Researcher: The target is a putative pre-16S rRNA nuclease from Mollicutes: MIYLGLDLGEVTLGMAKSDSGIVAEALKTFRFPRNHYIKALDYLEIYLQEHKIDVVVLGLPKHMHDEIGEKAKTVMRFKSRLEKRTSAKIVLWDERLTTIQATKTLKAANLSSQKIKTSKDSLAAVLILQNYLDYKGESND

The starting nanobody, numbered sequentially along its chain, is: QLQLVESGGGLVQAGGSMRLSCAASRNIVLYVMGWHRQAPGKQRELVAKIVLLETDYADSVKGRFTISRDNTKNTVYLQMNSLKVEDTAVYYCAALRILNGKQYWGQGTQVTVSS

Modeller: All structures and binding outcomes here come from computation rather than measurement.

Researcher: The first trial pairs L30N in the binder's CDR1 with L53V in CDR2. What happens?

Modeller: The pair is predicted to weaken binding. L30 lies against target L127 and Q130, while L53 has no consistent partner. Polar asparagine may suit that patch less well, but the mutant cannot be placed reliably.

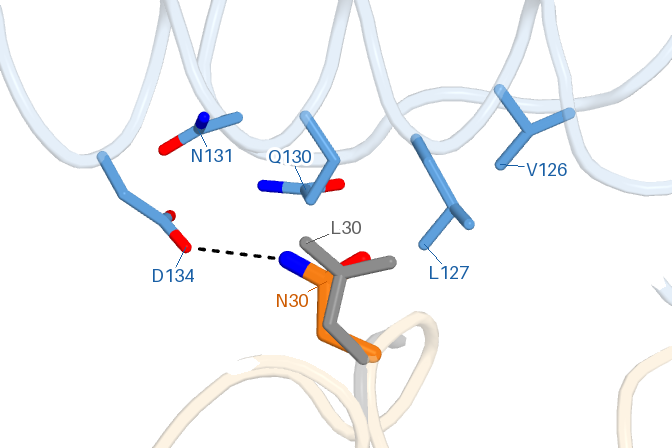
L30N near target L127 and Q130, with the old side chain gray, the new one orange and target residues blue. Only one of the repeated predictions is pictured each time, with dashes for its possible hydrogen bonds; the discussion ignores those that don't recur across predictions.

Researcher: What about R97H and G101S in CDR3?

Modeller: Predicted affinity is about unchanged, so the start remains the running best. Both original residues only graze target T105, and their replacements' contacts are uncertain.

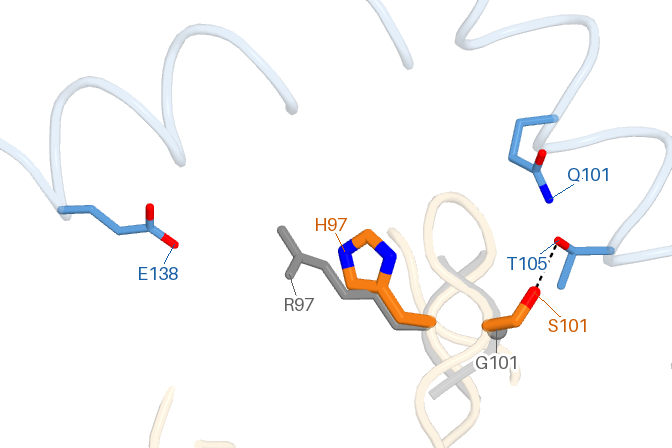
R97H and G101S with target Q101, T105 and E138.

Researcher: And V51L in CDR2 with I98L in CDR3?

Modeller: This comes out ahead in the prediction and becomes the running best. L98 keeps the packing against target A102 and L106 and the backbone hydrogen bond to T105, and also reaches L123. Binder L51 retains target L106 but gives up L111. Leucine may fit between these helices better, though neither mutation is isolated.

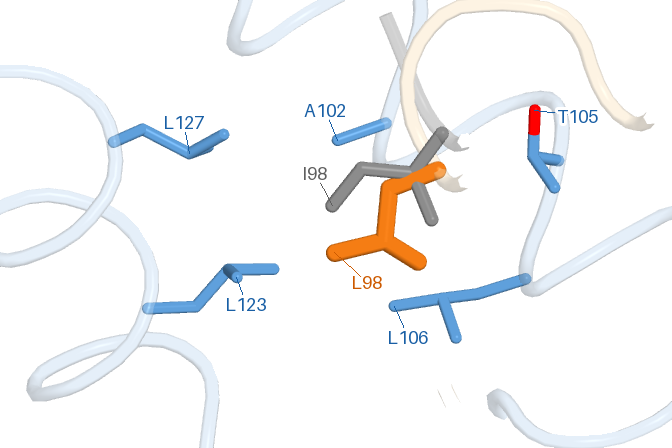
I98L among target A102, T105, L106 and L123.

Researcher: What do L51Y and L98S do at those same positions?

Modeller: Predicted affinity falls sharply. No dependable pose emerges, but serine is probably too small and polar to replace leucine against target A102, L106 and L123. Tyrosine's bulk may also matter.

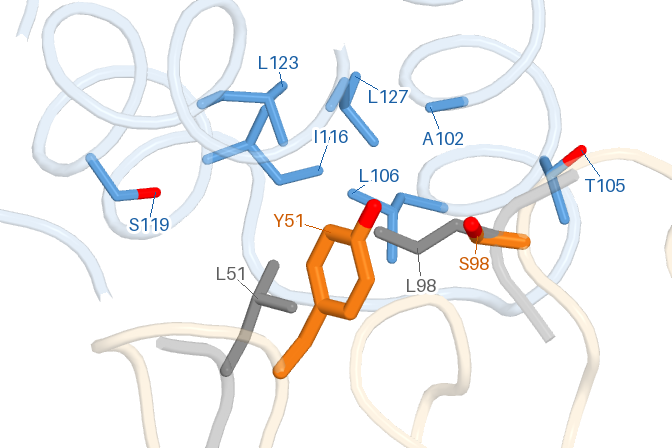
L51Y and L98S near target A102, L106 and L123.

Researcher: Next come V32I in CDR1 and K49W in CDR2.

Modeller: They are predicted to strengthen binding, and both carry forward. Tryptophan replaces lysine against target L111, plausibly a better hydrophobic match, while I32 only brushes target L106 and L111. Binder G101 also gains a backbone hydrogen bond to target T105. Either mutation could be responsible.

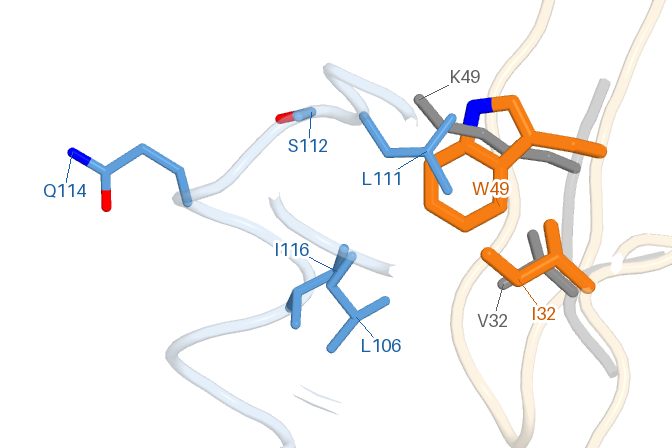
V32I and K49W beside target L106, L111 and I116.

Researcher: How does L30G fare with D56K in CDR2?

Modeller: It comes out behind in the prediction. Glycine surrenders leucine's packing against target L127 and Q130, and reversing the charge at 56 removes a salt bridge to target K115. Both losses could contribute.

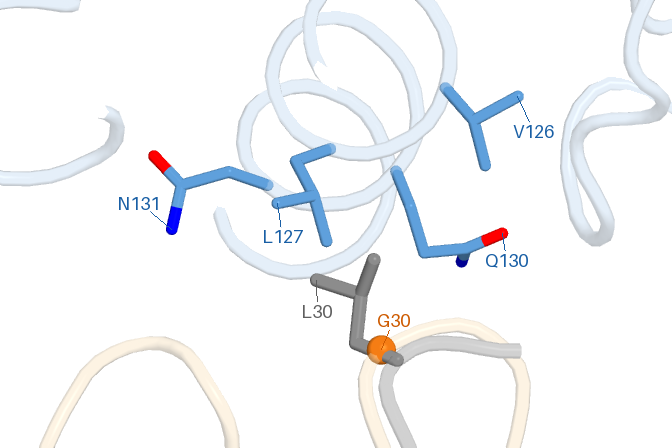
L30G beside target L127 and Q130.

Researcher: Suppose L51V and L98I restore the starting residues.

Modeller: Predicted affinity falls a long way. V51 packs against target L106, but I98 loses that partner, perhaps because isoleucine branches closer to the backbone. The binder's D56 salt bridge and G101 hydrogen bond disappear too.

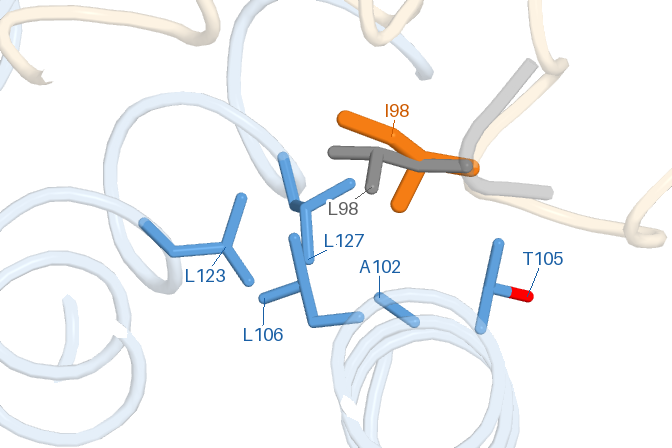
L98I with target A102, T105 and L106.

Researcher: What about E54W in CDR2 with L99S in CDR3?

Modeller: These mutations are predicted to weaken binding. Tryptophan packs against target I116, S119 and L123, but lacks glutamate's hydrogen bonds to T118 and S119. Serine meanwhile drops leucine's contact with target T98. The new packing apparently fails to compensate.

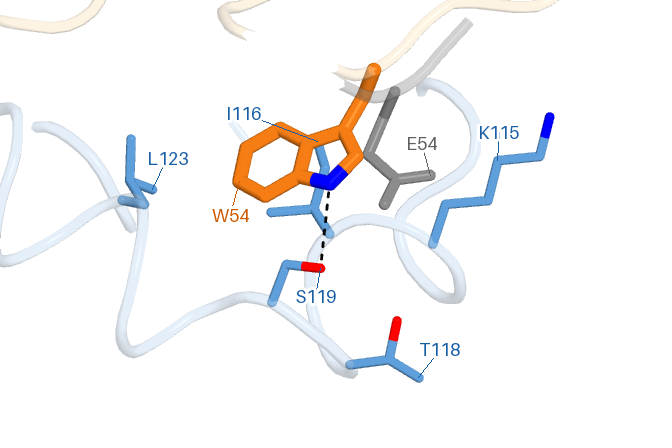
E54W among target I116, T118, S119 and L123.

Researcher: And N27W in CDR1 with E54Y?

Modeller: That pair comes out behind in the prediction. W27 meets target I22 and hydrogen-bonds to D134, but Y54 retains only packing against target S119. Lost hydrogen bonds from binder positions 54 and 101 may outweigh the gains.

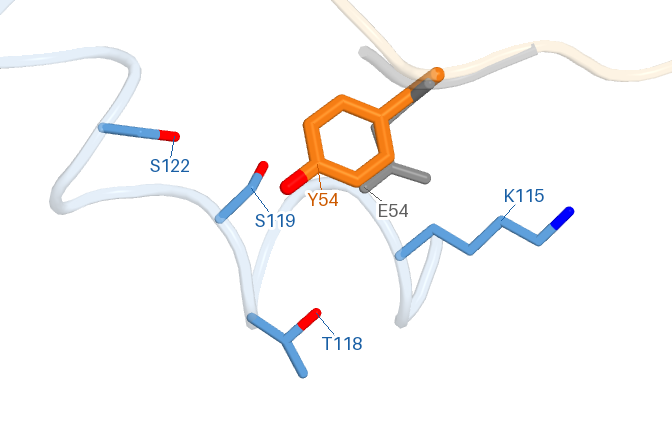
E54Y near target K115, T118 and S119.

Researcher: The next trial combines V29L in CDR1 and T55E in CDR2.

Modeller: Predicted affinity falls. The longer leucine shifts from target V23 to A24 and V126, keeping Q130. E55 preserves the backbone hydrogen bond to target K115. The cost may lie next door, where binder L30 loses target Q130 and binder D56 loses its salt bridge.

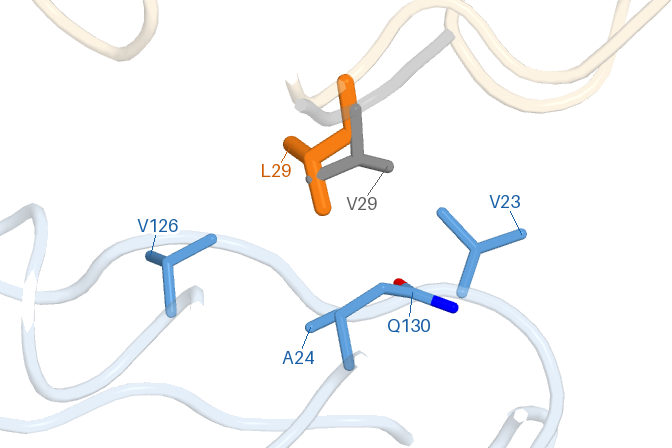
V29L among target V23, A24, V126 and Q130.

Researcher: What follows from L30K and R97T?

Modeller: They are predicted to weaken binding. K30 keeps leucine's partners and adds a hydrogen bond to target N131 and a salt bridge to D134. Binder position 97 still skims target T105, but G101's bond to it goes. New polar contacts may not repay the cost of stripping water from lysine, although R97T clouds that reading.

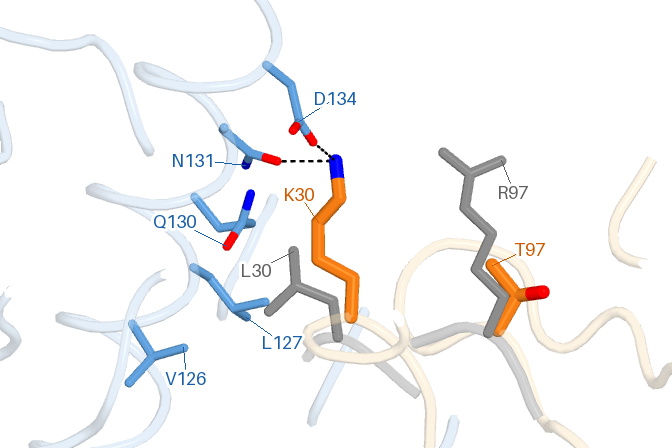
L30K and R97T, with target L127, Q130, N131 and D134.

Researcher: How about E54G with L98V?

Modeller: This comes out far behind in the prediction. Glycine trades glutamate's contacts for a backbone hydrogen bond to target S119. The shorter valine keeps target A102 and T105 but misses L106, as isoleucine does in the reversion trial, which makes that loss a plausible cause.

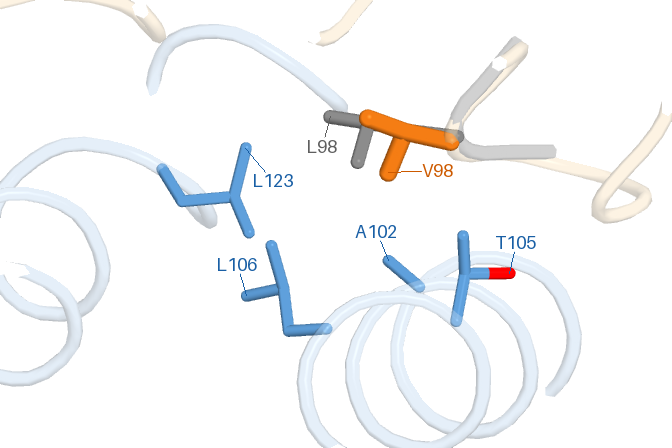
L98V beside target A102, T105 and L106.

Researcher: And E54F with G101D?

Modeller: Predicted affinity falls steeply, and the new geometry is unresolved. Phenylalanine's ring cannot supply glutamate's hydrogen bonds to target T118 and S119, and aspartate might disturb the backbone contact with target T105.

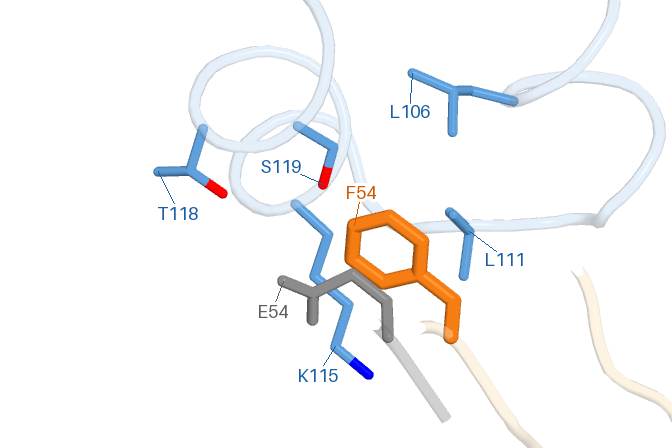
E54F near target K115, T118 and S119.

Researcher: What do L51Y and L52F do in CDR2?

Modeller: Together they are predicted to weaken binding. Y51 presses more closely against target L106, and F52 keeps leucine's target partners, L123 and V126. Those contacts don't explain the result, though the binder's G101 hydrogen bond again disappears.

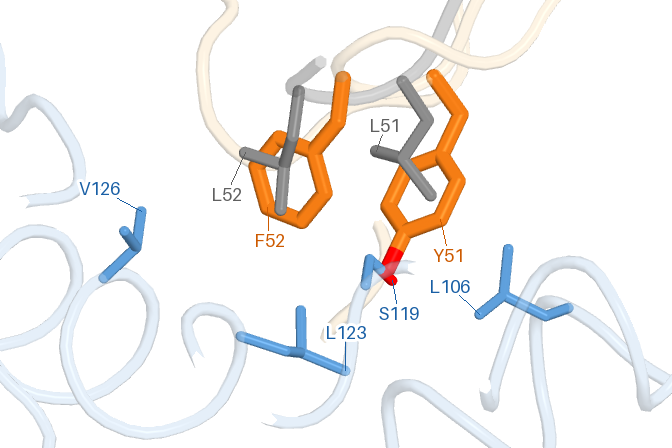
L51Y and L52F with target L106, L123 and V126.

Researcher: Then V29F with W49V?

Modeller: Predicted affinity falls substantially. V29 sits against target V23 and Q130, and W49 against target L111. Phenylalanine might crowd the first site and valine underfill the second, but there is no trustworthy pose to check.

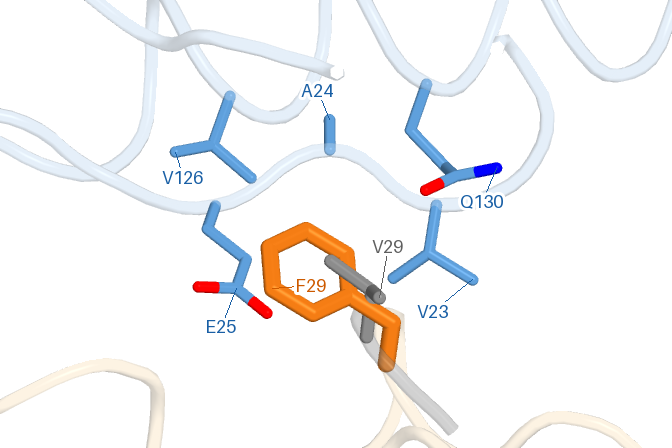
V29F near target V23, A24 and Q130.

Researcher: What happens when E54G accompanies R97G?

Modeller: Predicted affinity rises, giving a new running best. G54 exchanges glutamate's contacts for a backbone-to-backbone hydrogen bond with target I116, which binder W49 and L51 now also contact. G97 remains marginal at target T105. Glycine may let CDR2 settle differently, though the credit cannot be divided. The result also casts more suspicion on L98V in the earlier pairing.

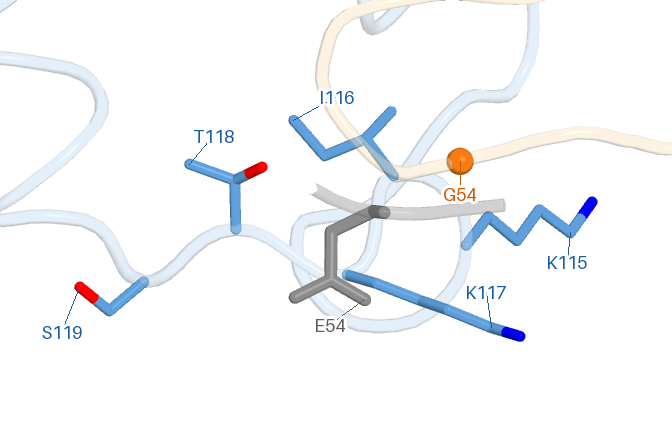
E54G beside target K115, I116 and S119.

Researcher: How do N27M and, in CDR3, K102Q compare with that?

Modeller: They come out ahead in the prediction and are kept. Methionine swaps hydrogen bonds to target Q130 and D134 for hydrophobic contact with V23. Binder L51 shifts from target I116 to S119, and binder L52 from target T118 to A26. Position 102 has no stable partner before or after, but could act indirectly.

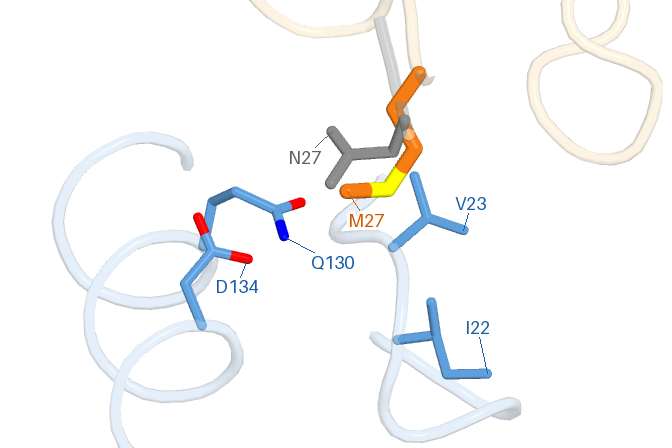
N27M with target V23, Q130 and D134.

Researcher: And M27Y with G97S?

Modeller: These are predicted to weaken binding greatly. Tyrosine still meets target V23 and serine still grazes T105, so the local contacts explain little. Binder L99 loses target T98, possibly reflecting a shift in CDR3.

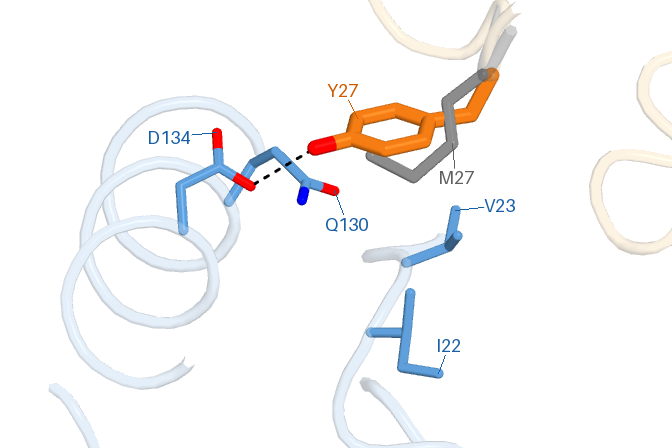
M27Y near target I22 and V23.

Researcher: Which design is best overall?

Modeller: The one carrying N27M, V32I, K49W, V51L, E54G, R97G, I98L and K102Q. It comes out far ahead of the start in the prediction, with moderate confidence in its interface: QLQLVESGGGLVQAGGSMRLSCAASRMIVLYIMGWHRQAPGKQRELVAWILLLGTDYADSVKGRFTISRDNTKNTVYLQMNSLKVEDTAVYYCAALGLLNGQQYWGQGTQVTVSS

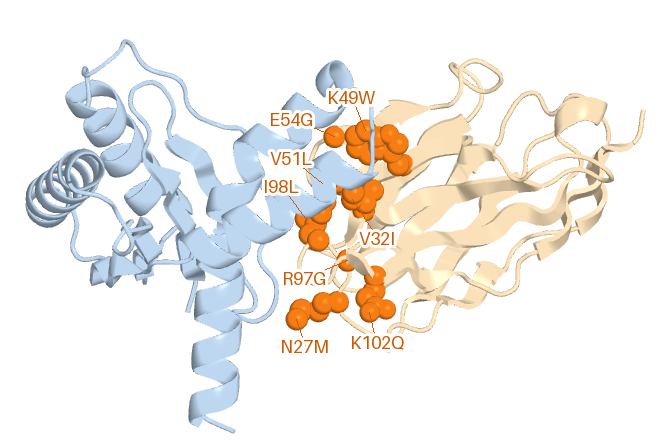
The final complex, with the target pale blue, the binder pale orange and side chains that differ from the start as orange spheres.

Researcher: What does this target want from a binder?

Modeller: The predictions favor hydrophobic side chains of the appropriate shape. In CDR3, that means leucine at 98 against target A102, T105 and L106, flanked by L96 on target T105 and L99 on target T98. CDR1 contributes M27, V29 and L30, meeting target V23, Q130 and L127 respectively.

In CDR2, they favor a broad aromatic W49 against target L111, K115 and I116, leucines at 51 to 53, backbone hydrogen bonds from L51 and G54 to target S119, and an acidic D56 near target K115.

They disfavor designs with small or beta-branched residues at 98, glycine or polar residues at 30, larger residues at 29, lysine at 56, or aromatics at 27, 51 or 54. Because every mutation comes paired, each single-position preference remains an inference.